The target is dihydroneopterin aldolase from an unclassified member of the Sorangiineae: MDERTTLADARQRLRHVFIRDLMVPCFIGVPAPEREQAQRLRINLDLAVREEPGPLADELHSVVDYEKIVKKTRACVRNAHVKLLETLAEQIMAICLEDARVHLARVRLEKLDVFPDSTAGIEIERHGAALGTPDLQRRAEPG

The starting binder is an antibody Fv: VH: EVQLVESGGGLVQPGGSLRLSCAASEFTVSRYFMSWVRQAPGKGLEWVSVIDVVGKINYADSVKGRFTISRDSSKNTLYLQMNSLRAEDTAVYYCARNLGHSSFAYWGQGTLVTVSS VL: DIQMTQPPSPLFASVGDRVTITCRASQSIDDDLAWYQQKPGKAPKLLIYKATNLKSGVPSRFSGSGSETEFTLTISSLQPDDFATYYCQQGEENTYTFGQGTKVEIK

The predicted pose of the binder on its target:
């Protein structure tokens, strides 16, 4: 794991929301369906989420719902019809970016059972859409 | 030649306990979704429990809190610990290897559990 | 719980008939449906998985169709070996429900 992962950032008003070591069965890249054995897929998600101005309301809709993200991610892997881990990572990324408050997300997928002595995987990082219709230069000085 | 051989069935009184075993050959149980499915005499099929490759377990509502599925990789064996048995638990119990996560492709011959005074 | 409903037993047919057995789910199960054949005193045998895929070694006269909530097992030309009980089964979210079974009997 990258210990230098950007977490919370007070200057950008970013909160770090994360899922660590989510383990799911995965059949992507396995041979013919009738010989299928699952691979263990280890998933790590990191989201930089914009803080709203003012005090946080103690309500679920006021924060990014990580339980919803986990549930959708499990379903996505379970129901995957894709051949490539890269494609699966983009589908999970789309789940992470559904909430417009997500500024940046990182998705790491690791297949644990491909090799006896190593782990293979992919990691992608994407910026979310800014709130509203932003100019790229609208990131003004913090107030 | 995938083979699943159940054992441990028998006659037990209501409230009693029984442990079923399923010895597997030609595959490693921890690399597949593994299930127990039962069939009461003259009745249809009823799924009991599943364990997946990451160790996540689900139970049918009718057995939650009373039955425990487990596996032992060193013995390549699936288990079903059945506690607080009731008359309605009387059934042939099948061990099954799932095809993927959804269907049951390979079945043992079954072992009969009879819960009767 | 997702309920799976099959037509009442028995379903009477003659050798050579086209036989269809329907299965309805109480909510959408996408394509997460399997069909099984069972003869007395024996374990069930998987015929169709994921609604439409024929299991290896199953005769090509068997086929599956449907999605969402309505599914059909078809035997294009019934053979003597096909008189048995047929079950549908859903597998959504790693919980599993069987239909009550439909016994195909000789007319």
């Amino acid at each position: 794991m990258d210990e230098r992962t950007t977490l919370a950032d007070a200057r950008q008003r970013l909160r770090h929301v994360f899922i660590r070591d989510l383990m799911v069965p995965c059949f992507i890249g396995v041979p013919a369906p009738e010989r299928e054995q699952a691979q263990r897929l280890r998933i790590n998600l990191d989201l930089a989420v914009r803080e709203e101005p003012g005090p946080l309301a103690d309500e679920l809709h006021s924060v990014v719902d990580y339980e919803k993200i986990v549930k959708k991610t499990r379903a996505c892997v379970r129901n995957a019809h894709v051949k490539l881990l890269e494609t699966l990572a983009e589908q999970i990324m789309a789940i992470c970016l559904e909430d417009a408050r997500v500024h940046l997300a990182r998705v790491r997928l690791e297949k644990l059972d491909v090799f006896p002595d190593s782990t293979a995987g992919i990691e992608i990082e994407r910026h979310g859409a800014a709130l509203g219709t932003p100019d790229l230069q609208r990131r003004a000085e913090p107030g | 030649e995938v083979q699943l051989v159940e054992s441990g069935g028998g006659l037990v009184q209501p409230g009693g306990s029984l442990r079923l075993s399923c010895a597997a050959s030609e595959f490693t149980v921890s690399r597949y979704f593994m299930s127990w499915v039962r069939q009461a005499p003259g009745k249809g099929l009823e799924w009991v429990s599943v364990i997946d490759v990451v160790g996540k377990i689900n139970y049918a509502d009718s057995v939650k809190g009373r039955f425990t599925i487990s596996r032992d990789s060193s013995k390549n064996t699936l288990y079903l610990q059945m506690n607080s048995l009731r008359a309605e638990d009387t059934a042939v119990y099948y061990c099954a290897r799932n095809l993927g996560h959804s269907s049951f492709a390979y079945w043992g011959q079954g072992t009969l559990v009879t819960v009767s005074s | 719980d997702i309920q799976m409903t099959q037509p009442p037993s028995p379903l009477f047919a003659s050798v050579g008939d086209r036989v269809t057995i329907t299965c309805r789910a109480s909510q959408s199960i996408d394509d997460d449906l399997a069909w099984y054949q069972q003869k007395p005193g024996k374990a069930p045998k998987l015929l169709i998985y994921k609604a439409t895929n024929l299991k290896s070694g199953v005769p090509s006269r068997f086929s599956g169709s449907g999605s969402e909530t309505e599914f059909t097992l078809t035997i294009s030309s019934l053979q003597p070996d096909d008189f048995a009980t047929y079950y549908c089964q859903q597998g959504e979210e790693n919980t599993y429900t069987f239909g009550q079974g439909t016994k195909v009997e000789i007319k």

Binder residues carry H: or L: and are numbered sequentially along the heavy or light chain; target residues have no prefix. The site comprises a hydrophobic strand and loop (Met23 to Phe27), a polar loop (Pro33 to Ala38) and a helix bearing Arg74 and Arg78. All structures and outcomes here are computed predictions, with no binding measured.

## Round 1

H:R31L/H:Y106N/L:K55H/L:E92Y alters one substantial contact: H:Arg31 lies against Gln37 and forms a backbone hydrogen bond with Ala38. The variant ranks far lower than the starting design, which remains the reference, the best design so far. No reliable pose emerges, so the cause is unclear.

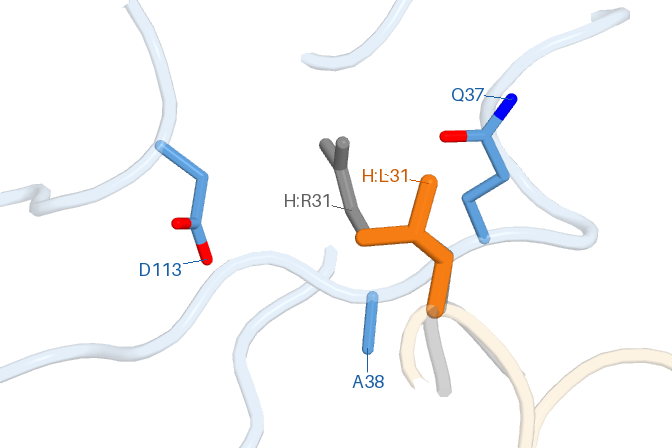
H:R31L near Gln37 and Ala38, with the old side chain gray, the new one orange and target residues blue. Throughout, dashed lines are the polar contacts of just the one model drawn; a bond that most other predictions lack is treated as absent in the text.

## Round 2

H:Y32K/H:V53I replaces a tyrosine resting on Glu36 and Gln37 and a valine touching Pro25 and Ala38. The pair is predicted to be harmless but is not kept. H:Lys32 only grazes Gln37, while H:Ile53 reaches further, adding Gln39 and Arg40. The effects may cancel.

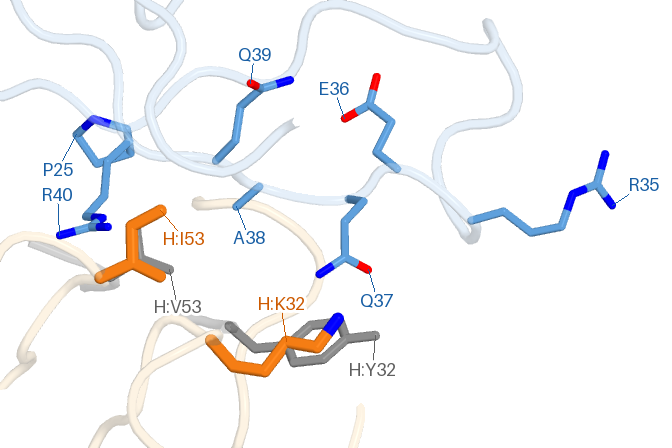
H:Y32K/H:V53I with Pro25 and the stretch from Arg35 to Arg40.

## Round 3

In H:V53T/H:V54M/L:K55R/L:G91S, both CDR-H2 valines over Pro25 change, as does L:Gly91, whose backbone bonds to Arg78. A large predicted loss follows, with no dependable pose. The strand may prefer branched hydrocarbon side chains, though no swap is tested alone.

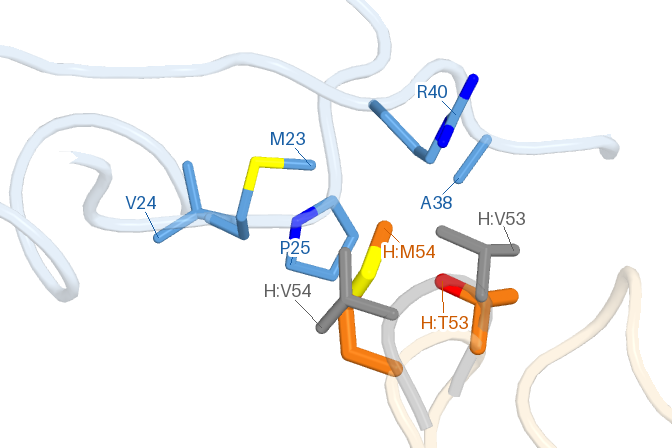
H:V53T/H:V54M beside Met23, Val24, Pro25, Ala38 and Arg40.

## Round 4

H:Y32Q/L:L54I removes the ring on Glu36 and Gln37 and alters a leucine that skims Glu34. This design ranks lower. Neither new residue holds a contact, and H:Arg31 loses its packing on Gln37, suggesting that the tyrosine also supports its neighbor.

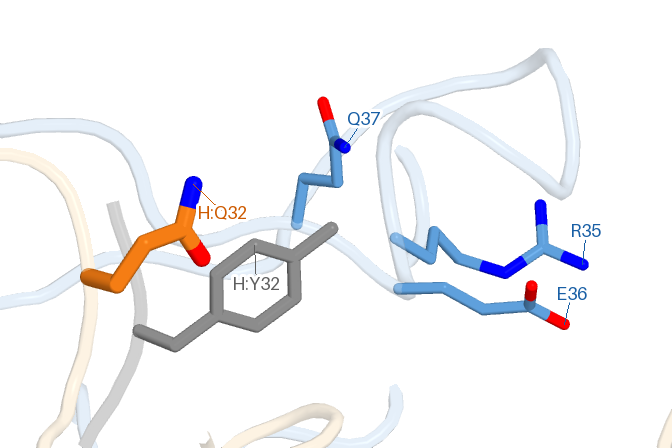
H:Y32Q near Arg35, Glu36 and Gln37.

## Round 5

H:H101N/L:L54V/L:S56N/L:G91I involves the histidine that touches Phe27 and hydrogen-bonds to Arg78, plus backbone bonds from L:Ser56 to Glu34 and L:Gly91 to Arg78. The set is expected to reduce affinity. Of these contacts, only the one with Phe27 survives. L:Asn94 also releases Arg78, and new links from H:Gly100 to Glu36 and L:Glu93 to Arg78 apparently fail to compensate.

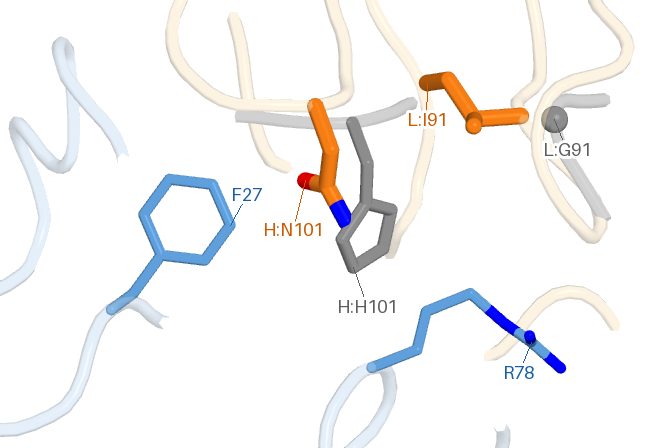
H:H101N/L:G91I with Phe27 and Arg78.

## Round 6

H:F33L/H:G100S/L:D31N/L:L54I replaces the phenylalanine covering Pro25 and Phe27, along with three residues making little or no contact. It is predicted to be very harmful, and the binder cannot be placed with confidence. Loss of the aromatic ring is one plausible cause.

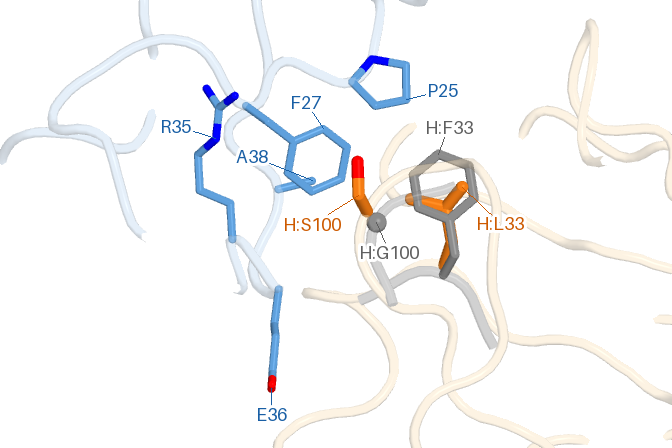
H:F33L/H:G100S near Pro25, Phe27 and Glu36.

## Round 7

Before H:D52I/H:G100A/L:K55W/L:S56A, the aspartate touches Pro25, the glycine brushes Phe27 and Glu36, and both light-chain residues meet Glu34. The variant ranks far below the reference, with an uncertain pose. Position H:100 may have little room for a side chain, but here, as in round 6, other swaps could be responsible.

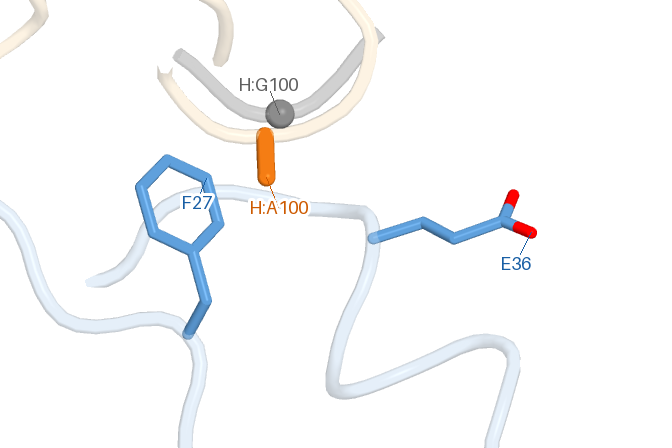
H:G100A beside Phe27 and Glu36.

## Round 8

H:V53F/H:K56L/L:S56V/L:G91S changes the valine on Pro25 and Ala38, a lysine near Arg74, and two residues whose backbones bond to Glu34 and Arg78. The predicted loss is large, leaving no trustworthy pose. Phenylalanine may be too bulky where isoleucine fits, although L:G91S, shared with round 3, is also suspect.

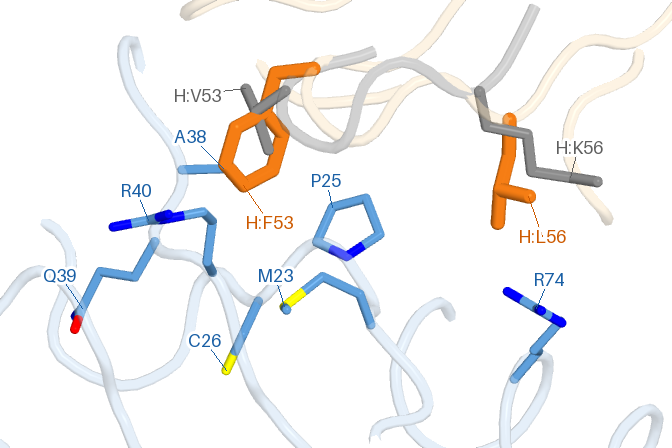
H:V53F/H:K56L with Pro25, Ala38, Arg40 and Arg74.

## Round 9

H:K56R/H:N98L exchanges the lysine near Arg74 and a CDR-H3 asparagine with no stable contact. The pair ranks higher and becomes the reference. H:Arg56 lies against Arg74, H:Leu98 grazes Glu36, and L:Ser56 gains a hydrogen bond to Glu34. Flat guanidinium groups can stack despite their like charge, which may help here, but the leucine could also contribute.

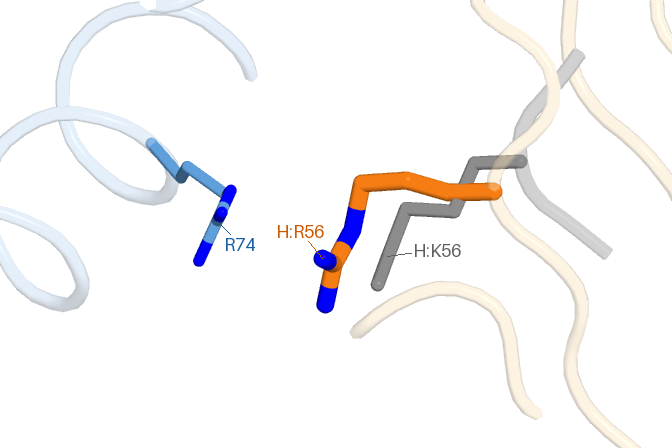
H:K56R beside Arg74.

## Round 10

In H:R31K/L:K55R/L:N94D/L:T95I, the old arginine touches Gln37, the lysine skims Glu34, and the asparagine hydrogen-bonds to Arg78. The ranking is essentially unchanged, and the reference stays. L:Asp94 forms a salt bridge with Arg78 and H:Lys31 a backbone bond with Ala38, perhaps offset by L:Ser56 losing its added bond to Glu34.

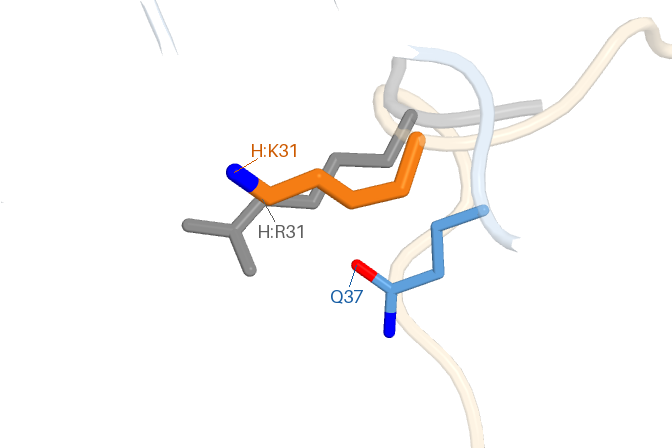
H:R31K beside Gln37.

## Round 11

H:R31K/L:I29V/L:D32E/L:E92K revisits the arginine on Gln37 and alters two acids at Arg78: L:Asp32 forms a salt bridge, while L:Glu92 hardly reaches it. The result is a predicted gain, and all four swaps enter the reference. H:Lys31 and L:Glu32 preserve the existing contacts, and L:Lys55 acquires a salt bridge with Glu34. The longer glutamate may let the light chain settle differently, though its effect is not isolated.

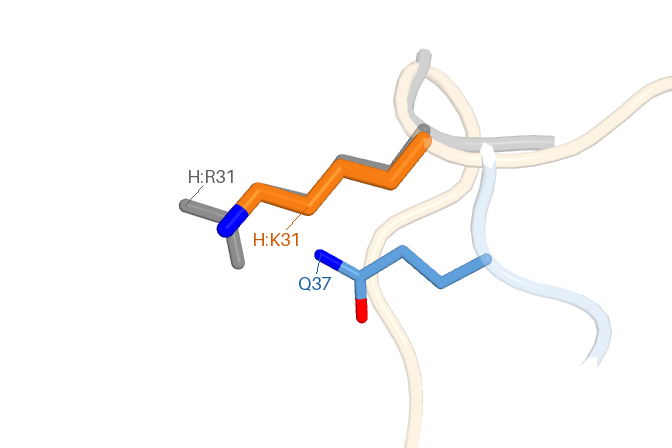
H:R31K with the target's Gln37.

## Round 12

H:F33V/L:Y49R removes two rings, one on Pro25 and Phe27, the other a framework tyrosine now resting on Glu34. It is expected to reduce affinity sharply. Neither replacement keeps a contact, and the salt bridges from L:Glu32 and L:Lys55 disappear. New backbone bonds to Arg78 seem a poor substitute.

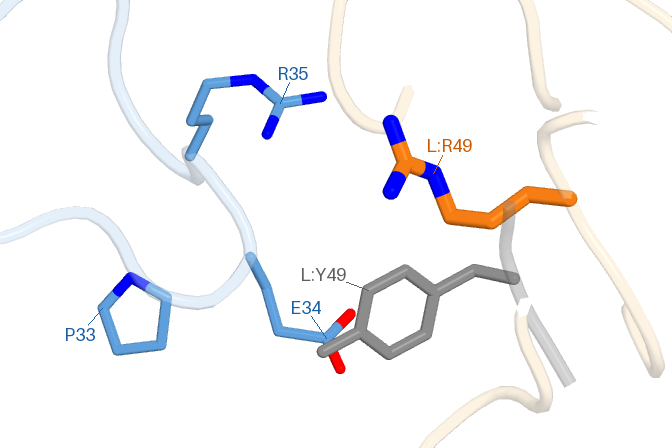
L:Y49R near Pro33, Glu34 and Arg35.

## Round 13

H:F33M/L:Y49F changes the same two rings more conservatively. The pair is predicted to be harmful. L:Phe49 still meets Glu34, but H:Met33 loses Pro25 and Phe27, and H:His101 drops a hydrogen bond to Arg78. The methionine is the likelier cause, since a flexible chain cannot reproduce a flat aromatic face.

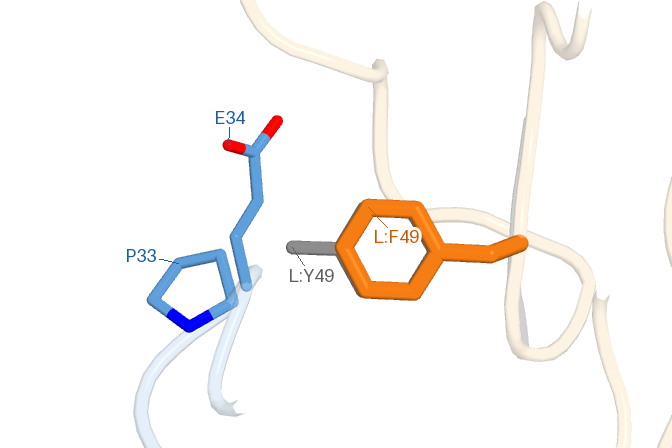
L:Y49F near Pro33 and Glu34.

## Round 14

H:R56E/L:E93D reverses the charge lying against Arg74 and shortens an acid at the fringe of Arg78. The design ranks far lower. Both new acids form salt bridges with those arginines, yet L:Glu32 and L:Lys55 lose their bridges and H:His101 loses a bond to Arg78. The new pairings may pull the binder out of its earlier alignment.

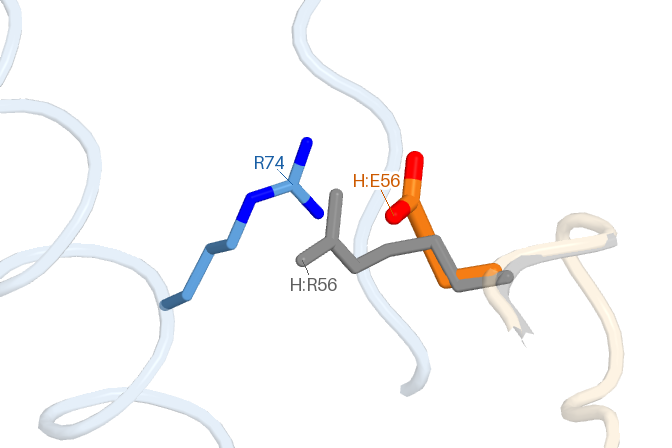
H:R56E beside Arg74.

## The resulting design

The best design is that of round 11, carrying H:R31K/H:K56R/H:N98L/L:I29V/L:D32E/L:E92K: VH: EVQLVESGGGLVQPGGSLRLSCAASEFTVSKYFMSWVRQAPGKGLEWVSVIDVVGRINYADSVKGRFTISRDSSKNTLYLQMNSLRAEDTAVYYCARLLGHSSFAYWGQGTLVTVSS VL: DIQMTQPPSPLFASVGDRVTITCRASQSVDDELAWYQQKPGKAPKLLIYKATNLKSGVPSRFSGSGSETEFTLTISSLQPDDFATYYCQQGKENTYTFGQGTKVEIK

It ranks higher than the start, and its interface is predicted with moderate confidence.

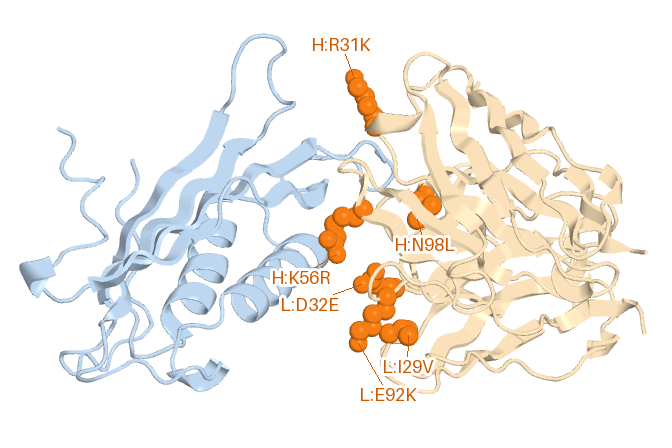
The final complex, with the target pale blue, the binder pale orange and side chains that differ from the start as orange spheres.

Every round combines swaps, so preferences at single positions are inferred. Over the hydrophobic patch, the predictions favor phenylalanine at H:33 and branched aliphatic residues at H:53 and H:54. Along the polar loop, they favor rings at H:32 and L:49, packing by H:Leu99, hydrogen bonds from L:Ser56, and positive charges at L:55 and H:97 for Glu34 and Glu36. On the helix, they favor arginine at H:56 against Arg74, with Arg78 held by H:His101, an acid at L:32, the backbone of L:Gly91, and asparagine or aspartate at L:94.

The predictions disfavor designs that remove the H:33 ring, add side chains at H:Gly100 or L:Gly91, or gain new salt bridges at the expense of the existing network around Arg78 and Glu34.